# Fitting an antibody to the helical surface of hemerythrin

The antibody Fv in this study covered a mostly helical surface of a hemerythrin from Acidobacteriota. There, a helix near the C terminus displayed acidic and aromatic side chains, flanked by a neighbouring helix and the N-terminal segment. All structures and changes in binding were computed, not measured in the laboratory.

Target sequence: MALITWDARLETGHPTIDEQHKALIDAYNALHYAMKQGKGKDELHKVLSFLADYTVSHFRMEEDLMAAHAYAGAQRHKELHADLVAKVTDLVHKLNSGQAMLTLQVMDFLEGWLVEHIQGEDYRLAQALRA

Starting antibody: VH: EVQLQQSGPELVKPGASVKVSCKASGYTFTTGNIYWVKQNHGESLEWIAYIKPFHDEIFYNQKFQGKATVTLDKSSSTAFMHLNSLTSEDSAVYYCARASYNSNFWGQGTLVTVSA VL: QAVVTQESALTTSPGETVTLTCRSSTGAVLEDYIRNWVQEKPDHLFSGLIGVFDSRFPGVPARFSGSLTGDKAVLTITGAQTEDEAIYFCALTLDGTAVFGGGTKLTVL

This is the structural model for those sequences.
């Protein structure tokens, strides 16, 4: 599994959104690196919890922008946010209780979600905010 | 809507090669991952390869290394699978599928028949 | 190298709850396995049902649920419908290797 390298394909053109996306990618890459180095469960839980918390904060920022702009796609976009938050929150809980493990397949899911959401939904939001 | 359109059926002789295409539409091609799956004579499924277009990464099932080669053409949003040195054991229906966090769509399948 | 085993066939009736199972030859199916369930309807119509975190893909009816029960992965159809008559494949993924089961043909009479 390769790390996500920040490049122009991930740029939405909105400075605040792009800054926060870079921070999310850095957090994802830190989690991926910790897994590859064989870090213990406590370290993995700590890094995943940071990623989850930052994700919630980032989604709130985007949802505030959507509301301020009366963004037509807001309802669908918020639904996608809520779905991921629910999944990641459940994963954090299961890891903390020992009911789940962080696997390469879970990391593949997180990467795919992040890239697809940035390049799709957040890109469309950023374009709408520029008009 | 997400659509995966595969190339038509192939009837070929042993020892030949075939190239199956999978044209994607309705989404940004570099999002999600593409899988190639073999359905043996009406029943079992075998994973062949898995492609991450964002990273240009391709992973093969060891059983199919040397048999299958997958490639991408991002400009046409098309994935390809090349099967070489065909034998009757390669006769099957081959599928491409796109998987992401929010979708799992399959192509219609491509029948490959290897007959002398 | 694992063999993934499913019931070859099951019969149920509309409104009944039916359980399909998925076992690995290498031992219990653990939480670290990615468990996918795929439906094949007539004329080779494949669609995903259950993916990572036992989550349903969008558009999949709520009567479908995935879980781990004991030593196996399970697909439960709560209140089967006649349109649920299909072949159901599970796929178990561990360490980047995916193995499909042989599929369960579900008949709804």
């Amino acid at each position: 599994m390769a790390l996500i390298t920040w490049d122009a394909r991930l740029e939405t053109g909105h400075p605040t959104i792009d800054e926060q996306h870079k921070a999310l990618i850095d957090a994802y890459n830190a989690l991926h690196y910790a897994m590859k180095q064989g870090k213990g469960k406590d370290e993995l839980h700590k890094v995943l919890s940071f990623l989850a918390d930052y994700t919630v904060s980032h989604f709130r920022m985007e949802e505030d922008l959507m509301a301020a702009h009366a963004y037509a796609g807001a309802q669908r976009h918020k639904e996608l946010h809520a779905d991921l938050v629910a999944k990641v929150t459940d994963l954090v809980h299961k890891l903390n209780s020992g009911q789940a493990m962080l696997t390469l397949q879970v990391m593949d899911f997180l990467e795919g979600w992040l890239v697809e959401h940035i390049q799709g939904e957040d890109y469309r939001l950023a374009q709408a905010l520029r008009a | 809507e997400v659509q995966l359109q595969q190339s038509g059926p192939e009837l070929v002789k042993p020892g030949a090669s075939v190239k199956v295409s999978c044209k994607a539409s309705g989404y940004t091609f570099t999002t999600g991952n593409i899988y190639w799956v073999k359905q043996n004579h009406g029943e079992s499924l075998e994973w062949i390869a898995y492609i991450k277009p964002f990273h240009d990464e391709i992973f093969y099932n060891q059983k199919f290394q040397g048999k299958a080669t997958v490639t991408l053409d991002k400009s046409s949003s098309t994935a390809f699978m090349h099967l070489n040195s065909l034998t009757s054991e390669d006769s099957a229906v081959y599928y491409c599928a796109r998987a992401s966090y929010n979708s799992n769509f399959w192509g219609q399948g491509t029948l490959v028949t290897v007959s002398a | 190298q694992a063999v993934v085993t499913q019931e070859s066939a099951l019969t149920t009736s509309p409104g009944e709850t039916v359980t399909l199972t998925c076992r690995s030859s290498t031992g219990a199916v653990l939480e670290d396995y990615i468990r996918n369930w795929v439906q094949e309807k007539p004329d080779h119509l494949f669609s995903g049902l259950i993916g990572v975190f036992d989550s349903r893909f969008p558009g999949v009816p709520a009567r479908f649920s995935g879980s781990l029960t004991g030593d196996k992965a399970v697909l439960t159809i709560t209140g089967a419908q006649t349109e649920d008559e299909a072949i159901y494949f599970c796929a178990l993924t561990l360490d980047g290797t995916a193995v499909f089961g042989g599929g369960t043909k579900l008949t709804v009479l």

Numbering is sequential along each chain, not by an antibody scheme. Antibody residues are labelled VH or VL, and unlabelled residues belong to the target.

At the outset, CDR-H2 lay against the target's N-terminal segment and reached Asp108 and Glu111. CDR-H3 met Glu116, while CDR-L2 covered the area around Phe109. Each mutant was made from the best design so far and compared with it.

## Mutant 1

The VH Thr30Ile + VH Tyr50His + VH Phe54Leu substitutions were predicted to compromise affinity severely and were discarded. VH Tyr50 had hydrogen-bonded to Asp108, VH Phe54 had rested against Ile4, Arg9, Leu10 and Val115, and VH Thr30 had only grazed Gln119. The mutant could not be placed reliably on the target. Shortening two well-engaged side chains was a plausible cause.

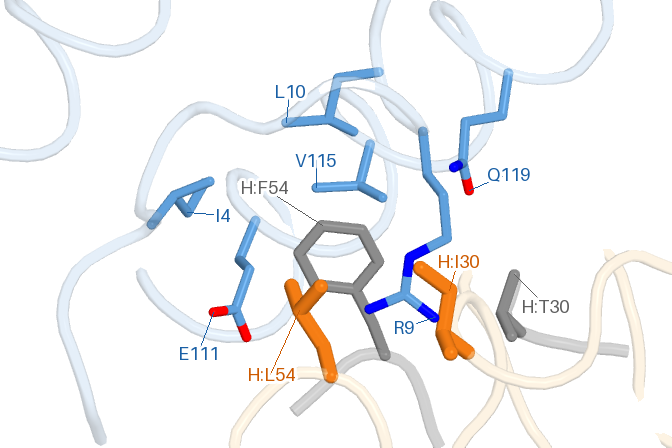
VH Phe54Leu and VH Thr30Ile near Ile4, Arg9, Leu10, Val115 and Gln119, with old side chains gray, new ones orange and target residues blue. Throughout, dashed lines are the polar contacts of just the one model drawn; only those that persist from model to model count as bonds in the text.

## Mutant 2

In the modelling, VH Asn102Arg + VL Phe53Trp + VL Phe57Tyr appeared to boost binding, and all three were kept. VH Asn102 had lacked a steady partner, whereas the long, positive arginine formed salt bridges with Glu116 and Glu121, despite approaching Arg124. VL Trp53 covered the same residues as the smaller phenylalanine, and VL position 57 made no lasting contact with either side chain. The new charge pairs offered a likely explanation, although no substitution was isolated.

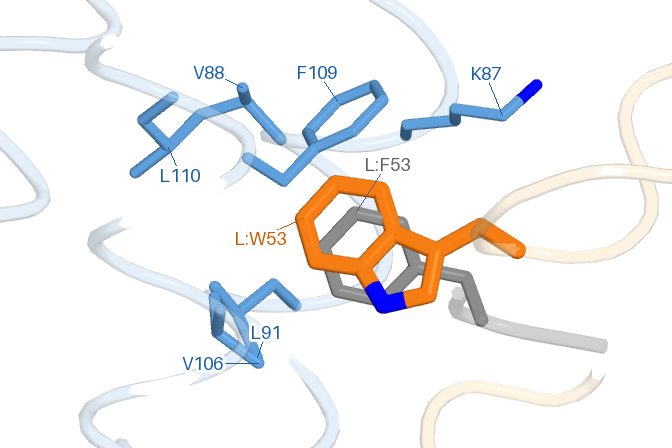
VL Phe53Trp beside Lys87, Leu91, Val106 and Phe109.

## Mutant 3

With VH Glu57Leu + VL Trp53Met + VL Leu94Ile, predicted binding held steady against the best design so far, which stayed in place. VL Met53 retained Val106 and Phe109 but lost Lys87 and Leu91, while the other two positions gave up only marginal contacts. A flexible hydrophobic side chain thus seemed an adequate substitute for the ring here.

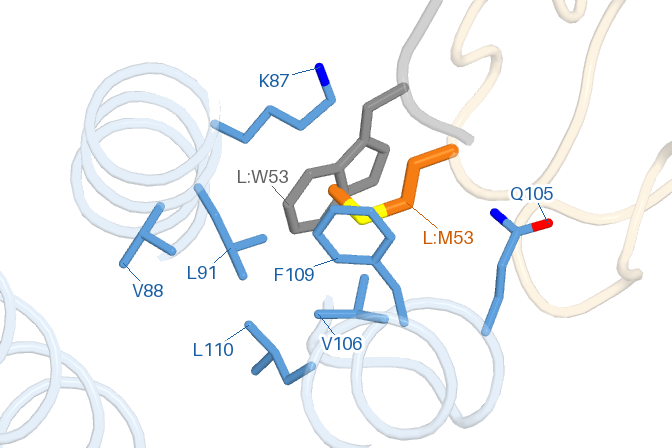
VL Trp53Met with Lys87, Leu91, Val106 and Phe109.

## Mutant 4

The VH Phe54Leu + VL Val52Trp + VL Asp95Asn substitutions were predicted to compromise affinity and were dropped. VH Leu54 still touched Val115 but lost Leu10 and Arg9, including a backbone hydrogen bond to the latter. VL Trp52 added contact with Asp108, while VL Asn95 lost a backbone hydrogen bond to Gln105. Leucine probably filled the site less well than a broad ring, though the other changes may have contributed.

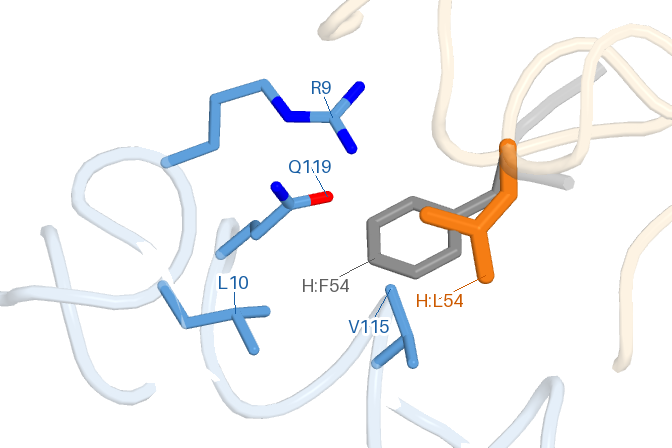
VH Phe54Leu near Arg9, Leu10, Val115 and Gln119.

## Mutant 5

In the calculations, VH Lys52Met appeared to compromise binding severely and was rejected. The lysine had formed salt bridges with Asp108 and Glu111, and no dependable binding arrangement emerged without it. Methionine is similar in size but neutral, suggesting that a positive charge near this acidic patch mattered.

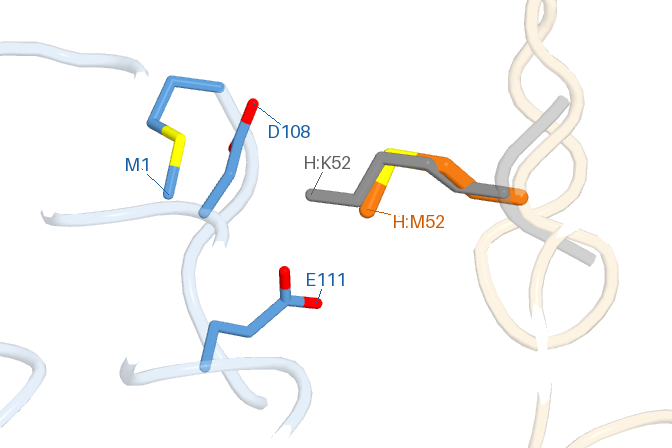
VH Lys52Met laid onto the earlier design's pose, with Met1, Asp108 and Glu111.

## Mutant 6

With VH Phe54Arg + VL Trp53Phe, predicted binding deteriorated sharply, and neither was kept. The mutant's position on the target was uncertain. The VL change merely restored the starting residue, so the likelier cause was exchanging the ring of VH Phe54 for a positive charge beside Arg9 and the nonpolar Leu10 and Val115.

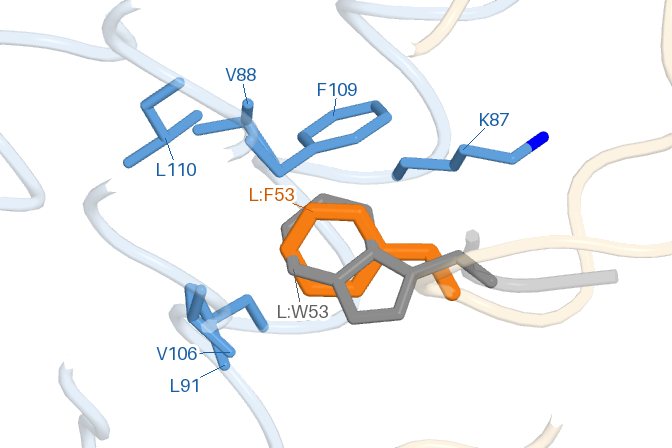
VL Trp53Phe beside Lys87, Leu91, Val106 and Phe109.

## Mutant 7

The VH His55Asn + VH Tyr101Asn substitutions were predicted to compromise affinity and were set aside. VH Asn55 lost the histidine's hydrogen bond to Glu111. VH Asn101 touched Phe109 and Trp113 but no longer reached Glu116 or Glu121, and neighbouring VH Arg102 lost its bridge to Glu116. The smaller amides apparently could not sustain this polar network.

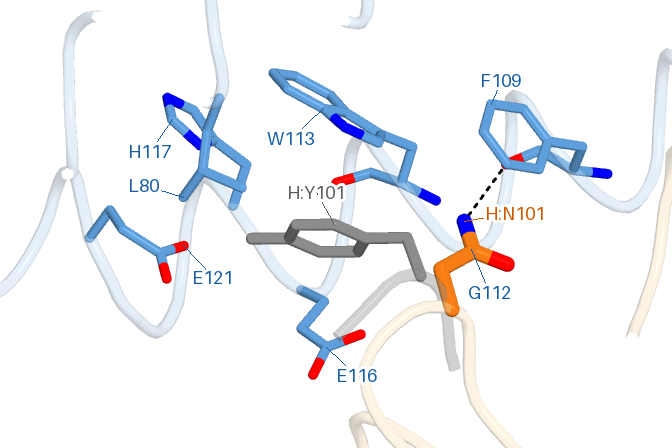
VH Tyr101Asn with Phe109, Trp113, Glu116 and Glu121.

## Mutant 8

As modelled, VH Thr28Val + VL Arg35Val appeared to boost binding, and both were carried forward. Neither original residue had made steady contact. VH Val28, with a methyl in place of a hydroxyl, now lay against Gln119, and VL Val35 brushed Gln105. Elsewhere, VH Tyr101 gained Gly112 and VL Ile34 gained Asp108, so closer packing may have helped. VH Lys52 lost both salt bridges, indicating that those particular pairings were dispensable in this design.

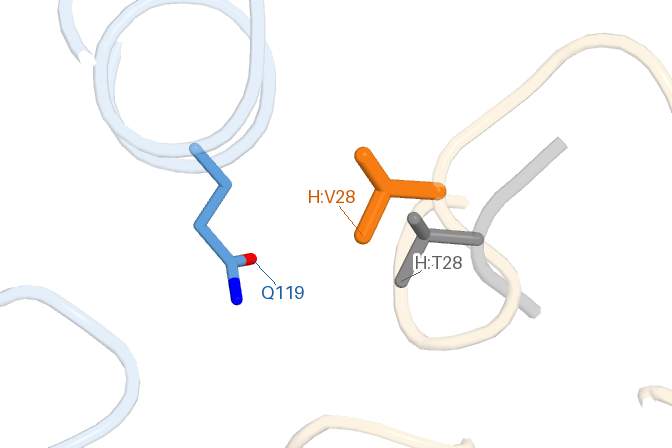
VH Thr28Val next to Gln119.

## Mutant 9

With VH Ser100Leu + VH Tyr101Phe + VL Leu94Val, predicted binding fell far below that of the best design so far, which was retained. VH Ser100 had hydrogen-bonded to Glu116, VH Tyr101 had covered Phe109, Gly112, Trp113 and Glu116, and VL Leu94 had scarcely met Leu104. No reliable complex emerged. Removing two hydroxyls and adding bulk beside a carboxylate probably contributed.

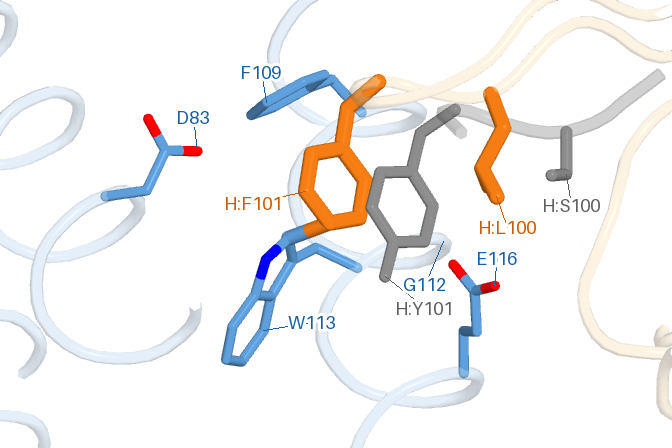
VH Ser100Leu and VH Tyr101Phe near Phe109, Gly112, Trp113 and Glu116.

## Mutant 10

The VH Arg98Leu + VH Arg102Pro substitutions were predicted to compromise affinity greatly and were discarded. Both arginines had paired with Glu116, and VH Arg102 also with Glu121. The mutant had no convincing placement, perhaps because the charges were gone or because proline constrained the loop.

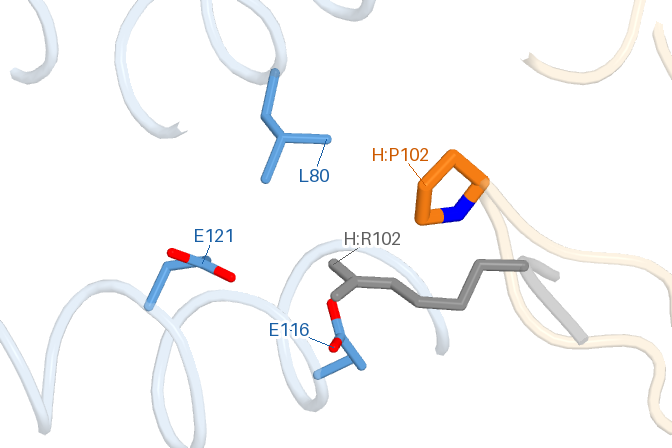
VH Arg102Pro with Leu80, Glu116 and Glu121.

## Mutant 11

In the modelling, VH Lys52Arg appeared to be neutral and was not adopted. The lysine by then only skimmed Met1, whereas arginine formed a salt bridge with Glu111. Together with mutant 5, this suggested that keeping the positive charge mattered more than making a specific pair.

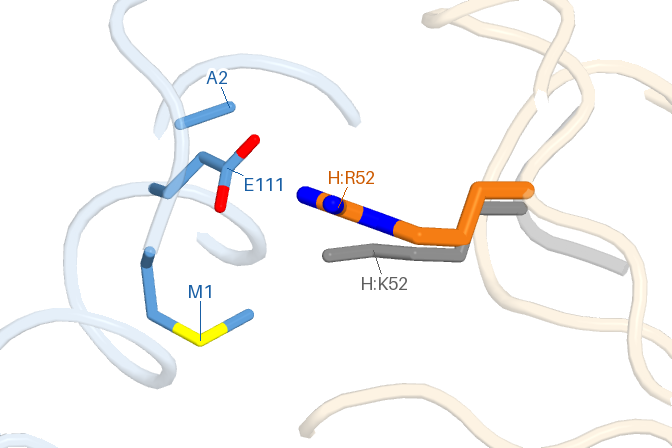
VH Lys52Arg near Met1, Ala2 and Glu111.

## Mutant 12

With VH His55Thr + VH Arg102Asn + VL Trp53Phe, predicted binding deteriorated, and the mutant was dropped. VH Thr55 lost the hydrogen bond to Glu111, VH Asn102 lost both salt bridges, and VL Phe53 lost Val106. The antibody shifted, and VH Tyr50 and VH Lys52 regained their original polar contacts, apparently without making up the difference.

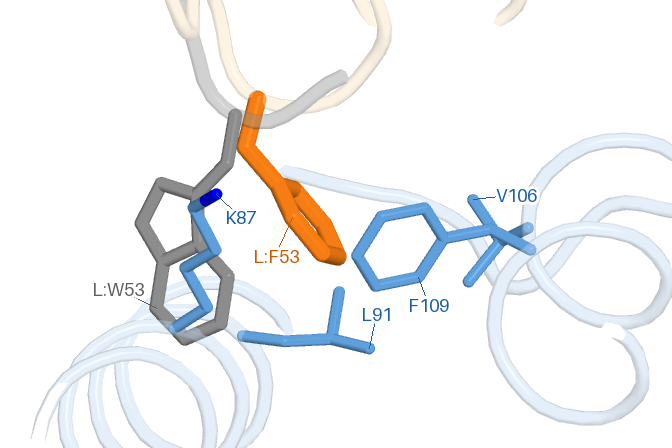
VL Trp53Phe with Lys87, Leu91, Val106 and Phe109, the old antibody laid onto the new pose.

## Mutant 13

The VL Leu94Tyr substitution was predicted to spare affinity but, offering no gain, was not kept. Leucine had grazed Leu104, and tyrosine found no steady partner, consistent with a tolerant position at the rim.

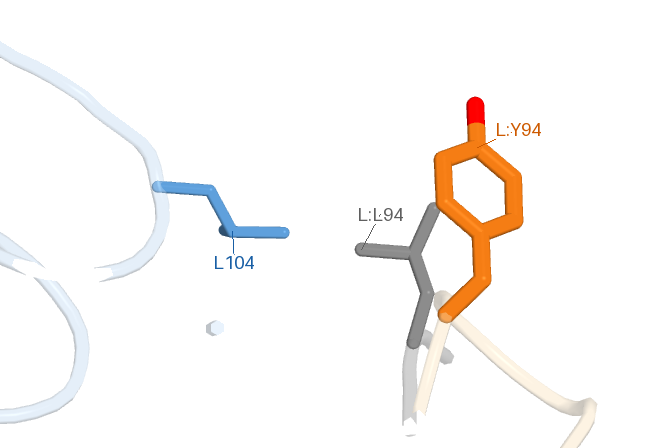
VL Leu94Tyr near Leu104.

## Mutant 14

In the calculations, VH Glu57Lys + VL Ser55Phe + VL Leu94Tyr appeared to boost binding, and all three were kept. VL Phe55 packed against Phe109, which serine had hardly reached. VH position 57 made no steady contact before or after, although its charge reversal might have suited the acidic surface. VL Tyr94 only brushed Leu104 and had been neutral alone, making the other two the likelier contributors.

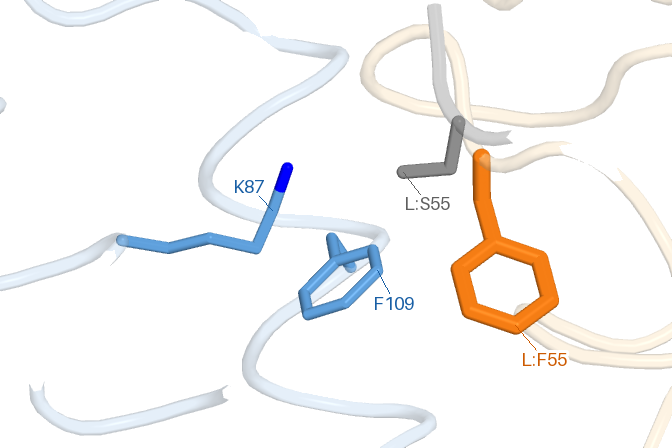
VL Ser55Phe beside Lys87 and Phe109.

## Mutant 15

With VH Tyr101Lys + VL Val52Ser, predicted binding deteriorated greatly, and both were rejected. VH Lys101 kept Phe109, Gly112 and Trp113 but lost Glu116. VL Ser52 gained a hydrogen bond to Asp108 but lost Phe109. Placing charged and polar groups around an aromatic patch probably cost more than the new bond returned.

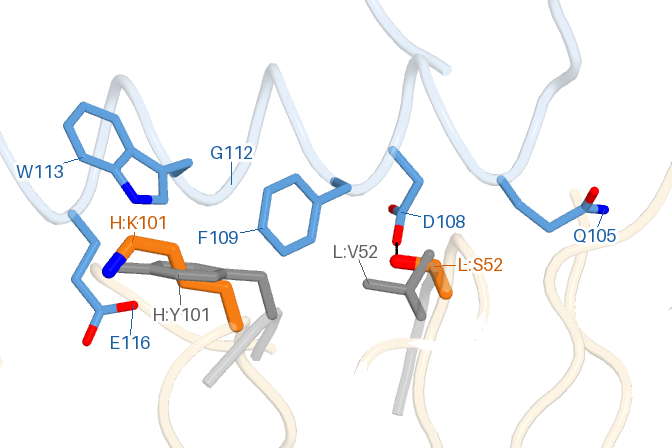
VH Tyr101Lys and VL Val52Ser with Asp108, Phe109, Trp113 and Glu116.

## Mutant 16

The VH Pro53Leu substitution was predicted to boost affinity and was kept. Both side chains merely grazed Arg9, so direct contact did not explain the gain. However, VH Asp56 acquired a salt bridge with Arg9, and VH Thr30 a hydrogen bond to Gln119. Removing proline's backbone constraint may have let the loops settle more favorably.

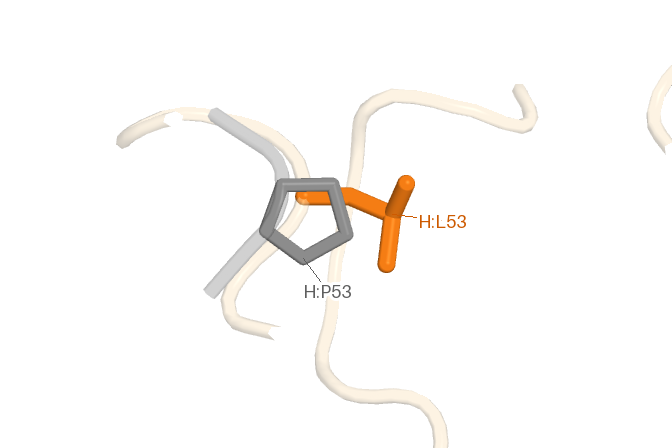
VH Pro53Leu, with no target residue close enough to be drawn.

## What the predictions favored

Mutant 16 was the best design overall, with predicted binding far better than at the start. It combined the substitutions of mutants 2, 8, 14 and 16.

Final antibody: VH: EVQLQQSGPELVKPGASVKVSCKASGYVFTTGNIYWVKQNHGESLEWIAYIKLFHDKIFYNQKFQGKATVTLDKSSSTAFMHLNSLTSEDSAVYYCARASYRSNFWGQGTLVTVSA VL: QAVVTQESALTTSPGETVTLTCRSSTGAVLEDYIVNWVQEKPDHLFSGLIGVWDFRYPGVPARFSGSLTGDKAVLTITGAQTEDEAIYFCALTYDGTAVFGGGTKLTVL

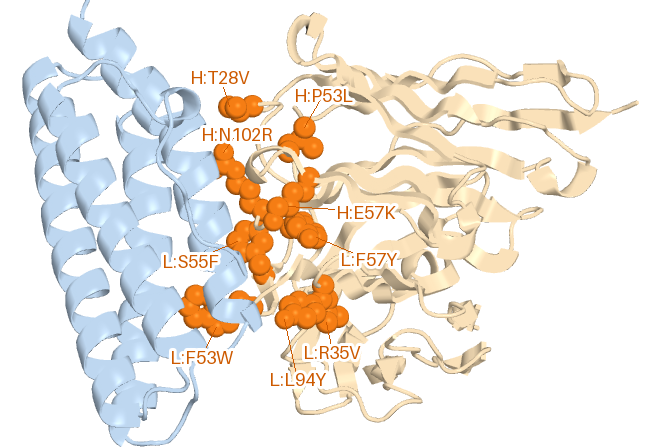
The final complex, with the target pale blue, the antibody pale orange and side chains differing from the start as orange spheres.

The predictions favored positive charges and hydrogen-bond donors along the target's acidic helix. VH Arg98, VH Ser100 and VH Arg102 converged on Glu116, with the last also reaching Glu121. VH His55 engaged Glu111, and either lysine or arginine served at VH position 52.

They also favored broad, mostly aromatic side chains on the nonpolar patches: VH Phe54 against Leu10 and Val115, VH Tyr101 against Phe109 and Trp113, and VL Trp53 and VL Phe55, together with VL Val52, around Phe109. Leucine was preferred to proline at VH position 53, while VL position 94 tolerated change.

The clearest change to avoid was neutralizing VH position 52. Combined substitutions also argued against shrinking or charging VH Phe54 and VH Tyr101, shortening VH His55, and stripping CDR-H3 of its arginines or hydroxyls.